# Minibinder substitutions against a Janthinobacterium DUF5071 protein

The binder covers a helical surface of a DUF5071 domain-containing protein from Janthinobacterium, where prolines and alanines lie among charged and aromatic side chains. The binder itself is a helical miniprotein of 67 residues. All structures and binding outcomes here come from computation, and none from measurement.

Target sequence: MSLPLPRDKHDTDNAQALTALRWEELRPAMPQILEWVQDANWPVAAVLLPYLAGIGPRLAPYLKTVLASDDEQWKYVVLLGIVRHSPGLAAAVDGELQRFALSPTAAELEEGVAEVAREILAGSGAGAA

Starting binder: SSDAEDFLRFAKQYSGDPPERQLSSFEGYAASFPEYAADMAEIRRSSGSPEEQIRRFLAYLERLVAQ

In silico complex, binder last:
Amino acid sequence: MSLPLPRDKHDTDNAQALTALRWEELRPAMPQILEWVQDANWPVAAVLLPYLAGIGPRLAPYLKTVLASDDEQWKYVVLLGIVRHSPGLAAAVDGELQRFALSPTAAELEEGVAEVAREILAGSGAGAA
Amino acid sequence: SSDAEDFLRFAKQYSGDPPERQLSSFEGYAASFPEYAADMAEIRRSSGSPEEQIRRFLAYLERLVAQ
């Protein structure tokens, strides 16, 4: 049926309903779902971020669009709230992490994107073993 | 869901990147899937160019999706 996309940033009921769905049901709407994590302070983002962090590398195609965007806060939230908590996803977007760490734009530096990318890269080398 | 379908969808997002960057991204994704990592490593060991390695890996994924 129709997906329970949030009606506004406070619609945590619909956000929670999304987290009960299977990947095949969510996948077509992932671009729209990711728009709801543009600001980590949104109540819907607090519900969605831990769920998205558990999806793994299959989320990478949809994150690539966010990571290529001009919305540096959105990049920051996705790296901090999703990629940092998902080693498989971090591996899948390693190219983007390397670019942020080594060749950030001024905006990416200012918004903390480079710093979070460097932290993720350092953690992946030091972490799991 | 089919892990091969998800990987193919990922790989196609990189079609505009330089070949070695594409292969690096595919290796990163494949690291979470031992079978794909092994098969990709075999394709990488081939004597083909990076462009041919990409073509072979995409064809491999297409075959898995078609099954």
């Amino acid at each position: 049926m129709s997906l329970p996309l949030p009606r506004d940033k406070h619609d945590t009921d619909n956000a929670q309903a999304l987290t009960a769905l299977r990947w095949e049901e969510l996948r077509p709407a992932m671009p729209q779902i990711l728009e709801w994590v543009q600001d980590a302070n949104w109540p819907v983002a607090a519900v969605l971020l831990p769920y998205l962090a558990g999806i793994g590398p299959r989320l990478a195609p949809y994150l690539k669009t966010v990571l290529a965007s001009d919305d540096e806060q959105w990049k920051y939230v996705v790296l901090l709230g999703i990629v940092r908590h998902s080693p498989g996803l971090a591996a899948a977007v390693d190219g983007e992490l390397q670019r942020f760490a080594l060749s950030p734009t001024a905006a990416e530096l200012e918004e903390g994107v480079a710093e979070v990318a460097r932290e993720i890269l350092a953690g992946s080398g030091a972490g799991a073993a | 869901s089919s892990d091969a379908e998800d990987f193919l969808r990922f790989a196609k997002q990189y079609s505009g990147d330089p070949p070695e960057r594409q292969l690096s991204s595919f290796e990163g994704y494949a690291a979470s899937f031992p079978e794909y990592a092994a098969d990709m490593a075999e394709i990488r060991r081939s004597s083909g160019s990076p462009e041919e390695q990409i073509r072979r890996f995409l064809a491999y994924l297409e075959r898995l999706v078609a099954q």

Each round is compared with the template, the best design so far. Residues belong to the binder unless marked as the target's.

## Helix 1 and the aromatic positions

Round 1 combines F10->Y in helix 1 with Y29->F in helix 2. The starting binder has no reliable placement on the target, so neither residue has assignable contacts. The predicted effect is negative, and the start remains the template. The variant is also unplaced, leaving the loss unexplained.

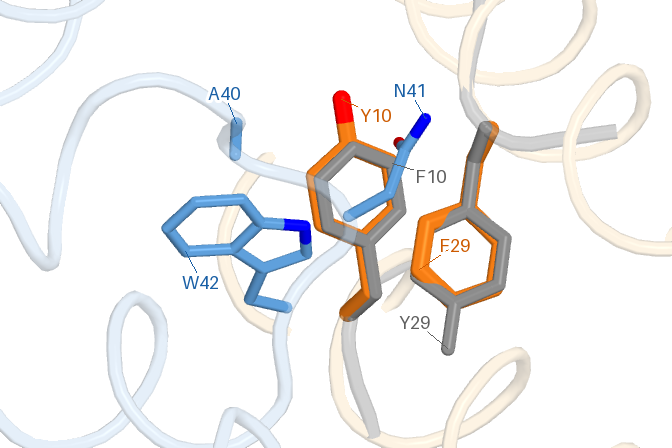
F10->Y and Y29->F near target A40, N41 and W42, with the old binder laid onto the new pose (old side chains gray, new ones orange, target residues blue). Here and below, any dashes link polar atoms that lie close in one sampled model; the text counts only contacts that most of the models share.

Round 2 makes Y14->D in helix 1, where the tyrosine's contacts are likewise undefined. The substitution is predicted to stabilize the complex and enters the template. D14 forms a salt bridge with target K64, which probably outweighs repulsion from nearby target E96.

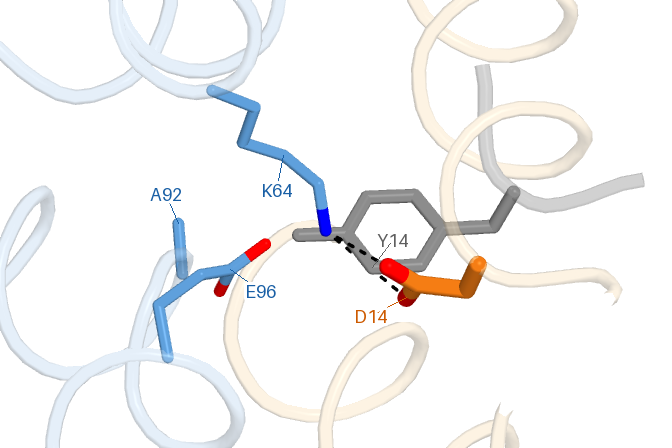
Y14->D with target K64, A92 and E96.

Round 3 tries R9->Y, replacing a helix 1 arginine that rests on target P61. The predicted loss is large, so R9 stays. The binder no longer docks convincingly, perhaps because a rigid ring cannot follow the surface as arginine's flexible chain does.

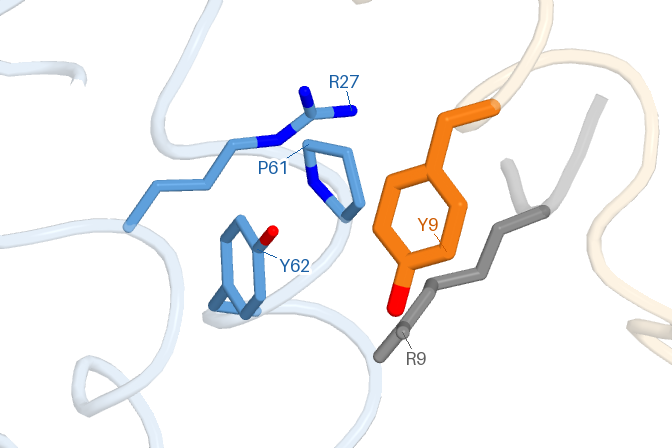
R9->Y with target R27, P61 and Y62.

## The amino terminus and helix 3

Round 4 pairs S2->D with D39->R. S2, at the start of helix 1, lies against target R27, while D39 in helix 3 has no lasting target contact. A large predicted gain carries both into the template. D2 adds a salt bridge to its packing with target R27, and Q13 trades packing on target P61 for a hydrogen bond to the backbone of target T65. R39 finds no steady partner. The new charge pair looks favorable, but this round cannot divide the credit.

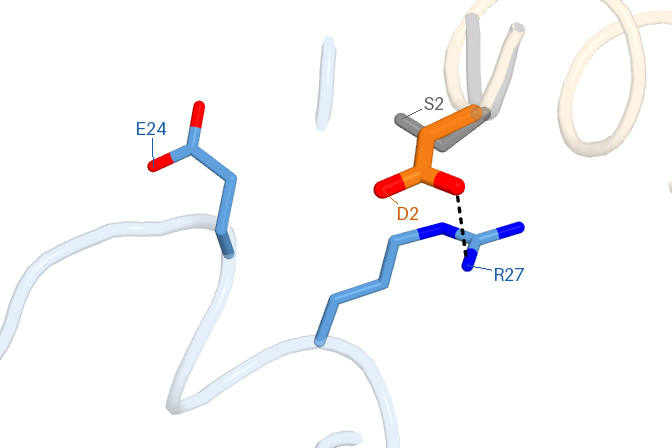
S2->D with target E24 and R27.

## The target's proline patch and its charged rim

Round 5 introduces R9->H and Y29->N. R9 lies on target P61 and Y62, near the like charge of target R27, and Y29 covers target A60, P61 and A92. The pair is predicted to be severely damaging and is dropped. No dependable binding mode remains, possibly because the shorter side chains leave this largely nonpolar patch uncovered.

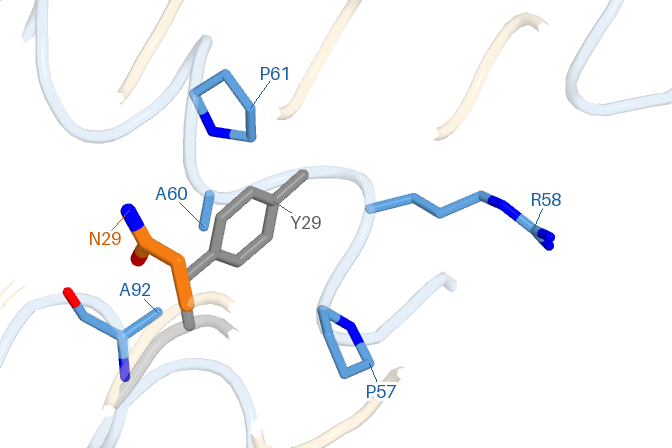
Y29->N, laid onto the earlier pose, with target P57, R58, A60, P61 and A92.

Round 6 makes D2->N and D14->P, replacing acids that pair with target R27 and K64, respectively. Together they are predicted to destabilize the complex greatly, and the template stands. N2 hydrogen-bonds to target E24, P14 has no steady contact, and the salt bridges from D3 to target R58 and from E5 to target R27 disappear. Lost charge pairing and proline's disturbance of the helix may both contribute.

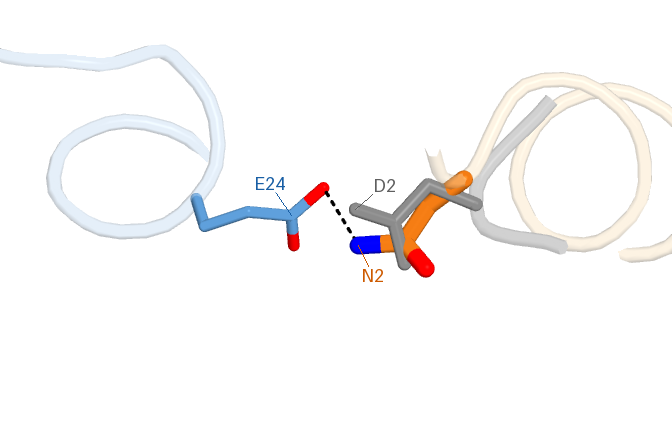
D2->N beside target E24, with the old binder laid onto the new pose.

Round 7 tests D14->N and F33->Y. D14 pairs with target K64, and the loop residue F33 sits against target P57 and R58. The result is a predicted loss, and neither is kept. N14 offers target K64 only a hydrogen bond, and Y33 touches only target P57. D2 and D3 also lose their salt bridges, suggesting that helix 1 shifts away from its charged partners.

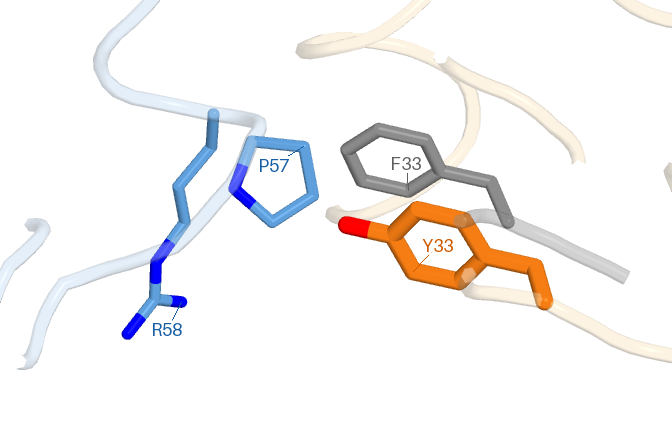
F33->Y with target P57 and R58.

Round 8 applies D2->S alone, removing the acid that pairs with target R27. It is predicted to be tolerated, with essentially no change, and the template retains D2. Serine still lies against target R27 and hydrogen-bonds to target E24. Since this variant keeps R39, the gain in round 4 appears to come mainly from D39->R. Direct contacts do not explain that, though an effect on overall charge or on the fold is possible.

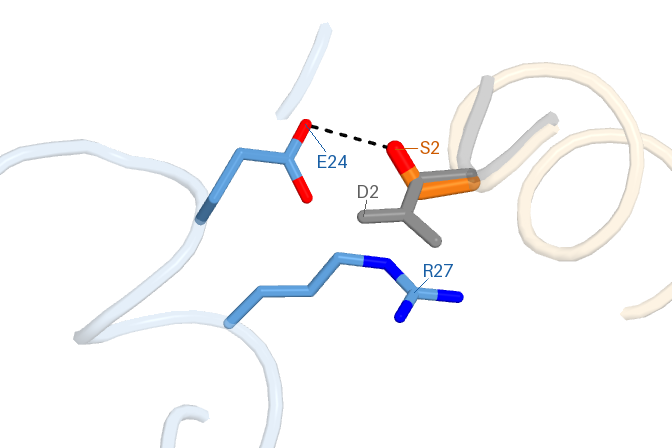
D2->S with target E24 and R27.

Round 9 combines Q13->T in helix 1 with S46->E in a loop. Q13 leans on target K64 and hydrogen-bonds to target T65 and the backbone of target P61 and T65; S46 has no regular target partner. The pair is predicted to be advantageous, and both join the template. T13 keeps only the packing on target K64, E46 makes no steady contact, and R9 no longer sits near target R27. Reduced repulsion might help, but it also occurs in round 8 without a gain, so the cause is unclear.

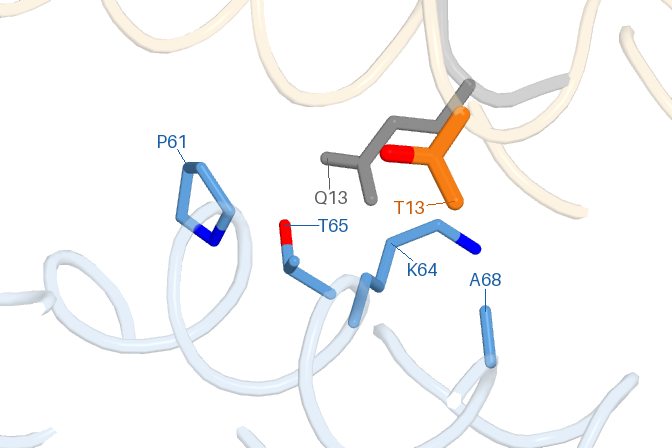
Q13->T with target P61, K64, T65 and A68.

## The contact faces of helices 1 and 2

Round 10 makes D3->A and Y29->W. D3 forms a salt bridge with target R58, while Y29 covers target A60, P61 and A92. The predicted effect is negative, and both are set aside. A3 loses contact, W29 reaches only target A92, and R9 leaves target P61 and Y62. The missing charge or the bulkier ring may reseat the binder.

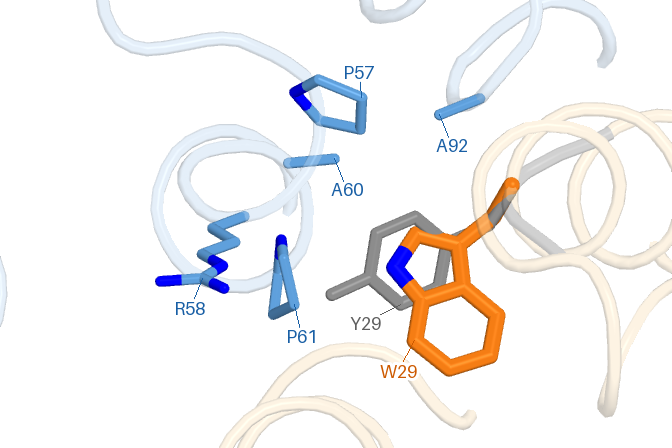
Y29->W with target P57, R58, A60, P61 and A92.

Round 11 tries E5->P and F10->I. E5 pairs with target R27, and F10 nestles among target A60, P61, K64 and A92. A large predicted loss leaves the template unchanged. The variant's position is uncertain; proline may distort helix 1, and branched isoleucine may fill the ring's space poorly.

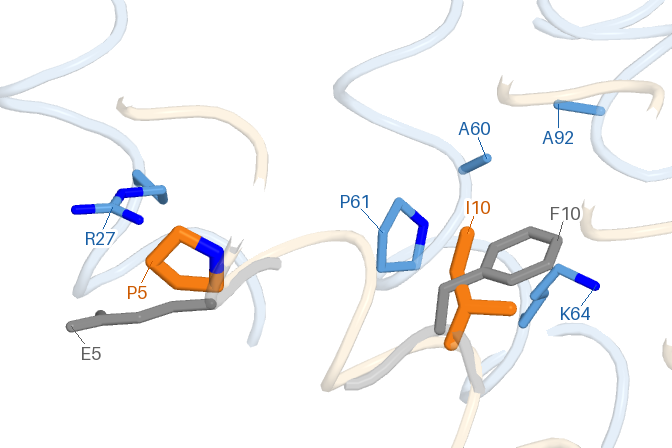
F10->I and E5->P with target R27, A60, P61, K64 and A92.

Round 12 lengthens two side chains with D3->E and T13->M. D3 pairs with target R58, and T13 touches target K64. The combination is predicted to destabilize the complex strongly and is discarded. M13 reaches target P61 as well as K64, but E3 only grazes target R58, which now pairs with D6, and D2 lets go of target R27. The added packing apparently cannot offset the rearranged charge network.

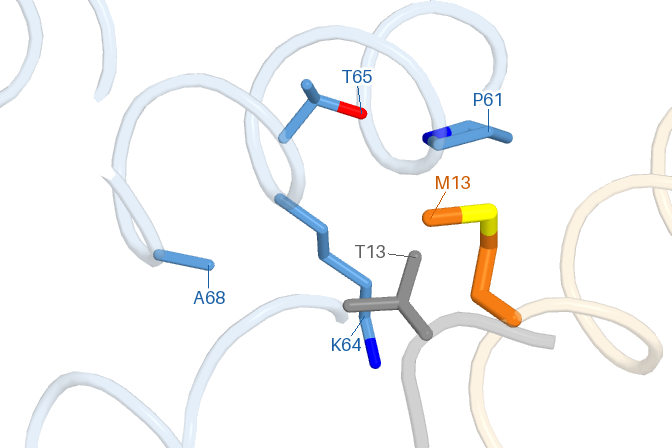
T13->M with target P61, K64, T65 and A68.

Round 13 introduces D6->I and G28->I. D6 lies on target P61, forms a salt bridge with target R27 and hydrogen-bonds to target Y62; G28 in helix 2 just brushes target A91 and A92. The predicted effect is strongly negative, and neither advances. The binder cannot be placed reliably. Isoleucine cannot make D6's polar bonds and may crowd the target at position 28.

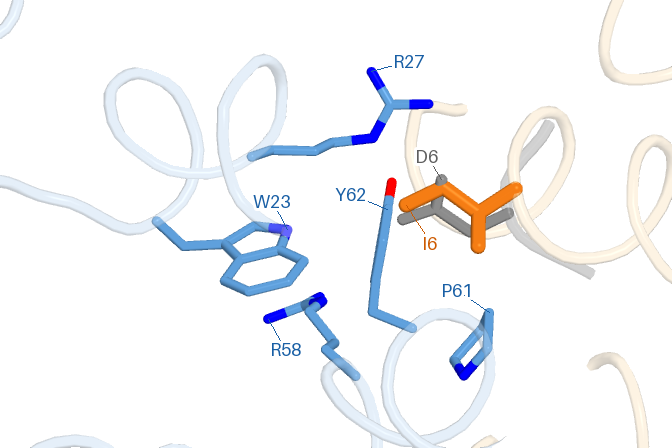
D6->I, laid onto the earlier pose, with target W23, R27, R58, P61 and Y62.

Round 14 combines D3->E, at the partner of target R58, with F10->Y, at the ring among target A60, P61, K64 and A92. The pair is predicted to be damaging and is not kept. E3 retains the salt bridge, while Y10 retains the packing and adds a hydrogen bond to the backbone of target A92. The contacts do not account for the loss.

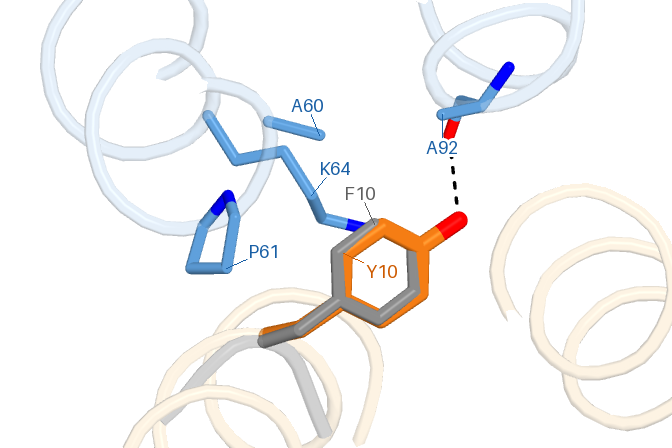
F10->Y with target A60, P61, K64 and A92.

## Around target P61 and Y62

Round 15 makes D6->S and R9->Q. Both original residues touch target P61 and Y62, and D6 also pairs with target R27. The predicted loss is large, and the template holds. No clear docking emerges, plausibly because the shorter, neutral side chains give up both reach and charge pairing.

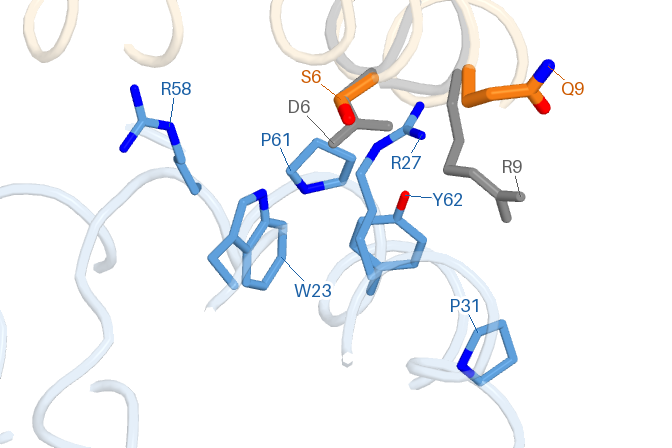
D6->S and R9->Q, laid onto the earlier pose, with target W23, R27, P31, R58, P61 and Y62.

Round 16 tests D6->P alone, at the acid that engages target R27, P61 and Y62. It is predicted to be highly damaging, so D6 remains. The binding mode becomes undefined. Proline removes both the carboxylate and a backbone hydrogen-bond donor, so the interface and the helix may each suffer.

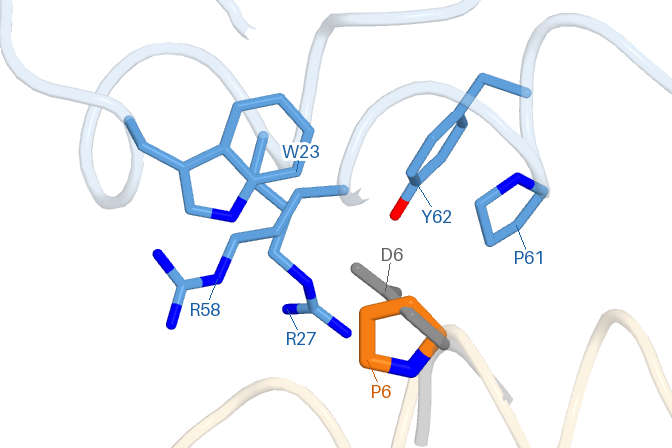
D6->P, laid onto the earlier pose, with target W23, R27, R58, P61 and Y62.

Round 17 pairs R9->W with Y29->F. R9 rests on target P61 and Y62, and Y29 on target A60, P61 and A92. These substitutions are predicted to destabilize the complex sharply and are dropped. The model finds no trustworthy arrangement. Tryptophan's bulk or the missing tyrosine hydroxyl could be responsible.

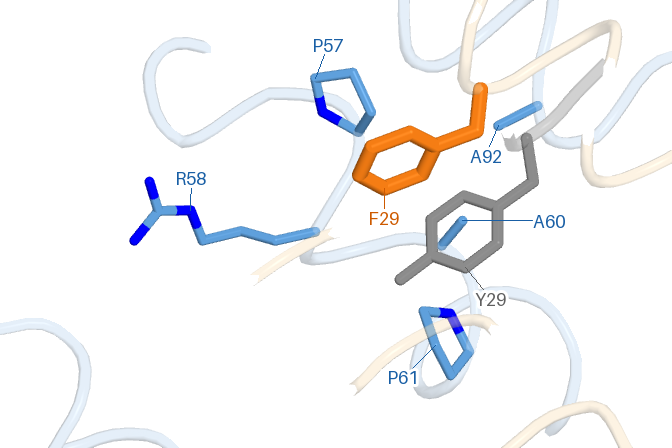
Y29->F with target P57, R58, A60, P61 and A92.

Round 18 tries D3->H and Y29->Q, replacing the acid at target R58 and the ring over target A60, P61 and A92. The predicted effect is heavily negative, and the template is retained. Placement is again unreliable, perhaps because a salt bridge and a broad packing surface go together.

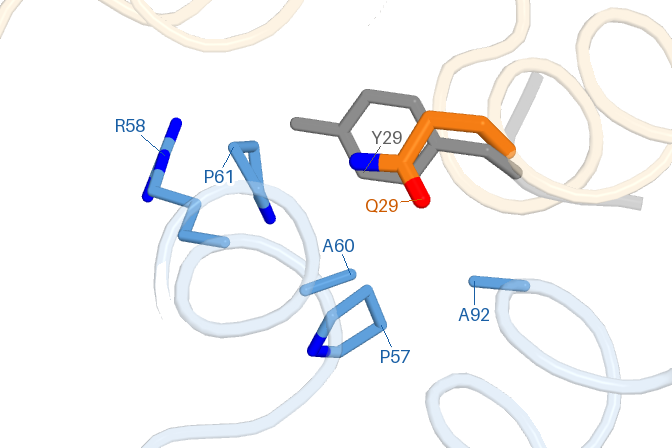
Y29->Q, laid onto the earlier pose, with target P57, R58, A60, P61 and A92.

Round 19 makes R9->W alone, where arginine lies across target P61 and Y62. The outcome is a large predicted loss, and R9 stays. W9 touches only target P61, and D14 loses its salt bridge to target K64, which now hydrogen-bonds to the backbone of F10. The bulky ring seems to displace helix 1, and could by itself explain round 17.

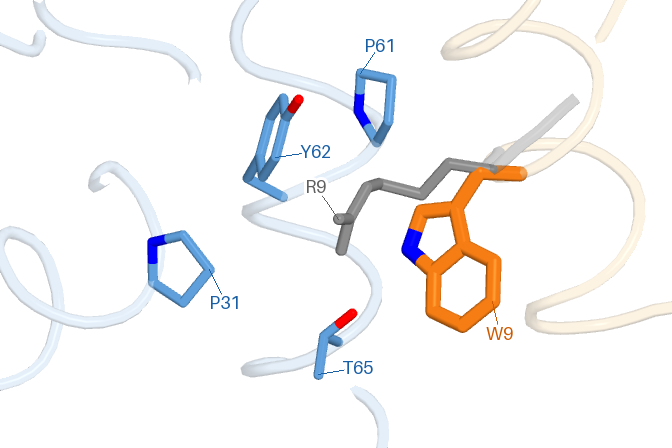
R9->W with target P31, P61, Y62 and T65.

## The whole interface

The best design is the round 9 template, carrying S2->D, Q13->T, Y14->D, D39->R and S46->E. It shows a large predicted gain over the start and has a confidently modelled interface.

Final binder: SDDAEDFLRFAKTDSGDPPERQLSSFEGYAASFPEYAARMAEIRRESGSPEEQIRRFLAYLERLVAQ

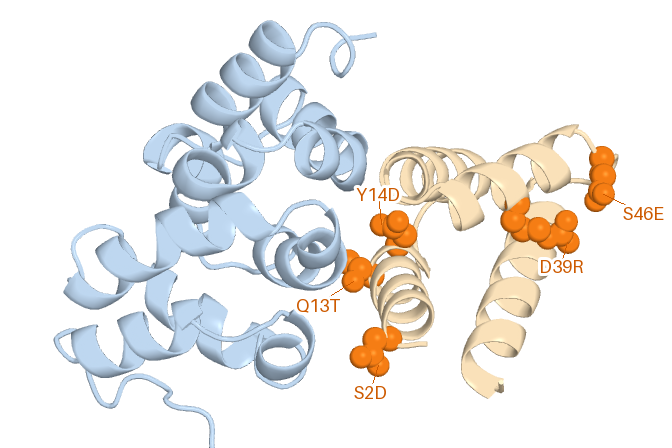
The final complex, with the target pale blue, the binder pale orange and side chains that differ from the start as orange spheres.

The predictions favor a binder that covers the target's nonpolar patch with aromatic rings and meets its basic rim with acids. F10 and Y29 share target A60, P61 and A92, while F33 covers target P57 and R58. Every variant that replaces these rings brings a predicted loss, although each also carries a second substitution. Position 9, over target P61 and Y62, favors flexible arginine over tyrosine or tryptophan.

On the rim, the models favor aspartate at position 14 for target K64, at position 6 for target R27 and Y62, and, on the evidence of paired substitutions, at position 3 for target R58. E5 also pairs with target R27, whereas position 2 does about as well with serine as with aspartate. Compact T13 suffices beside target K64, and R39 appears helpful without steady target contact.

The predictions argue against proline in helix 1, bulky rings at position 9, and removing the acids at positions 3, 6 and 14. They also caution against choosing a side chain merely for an extra hydrogen bond or more packing, since either can accompany a predicted loss.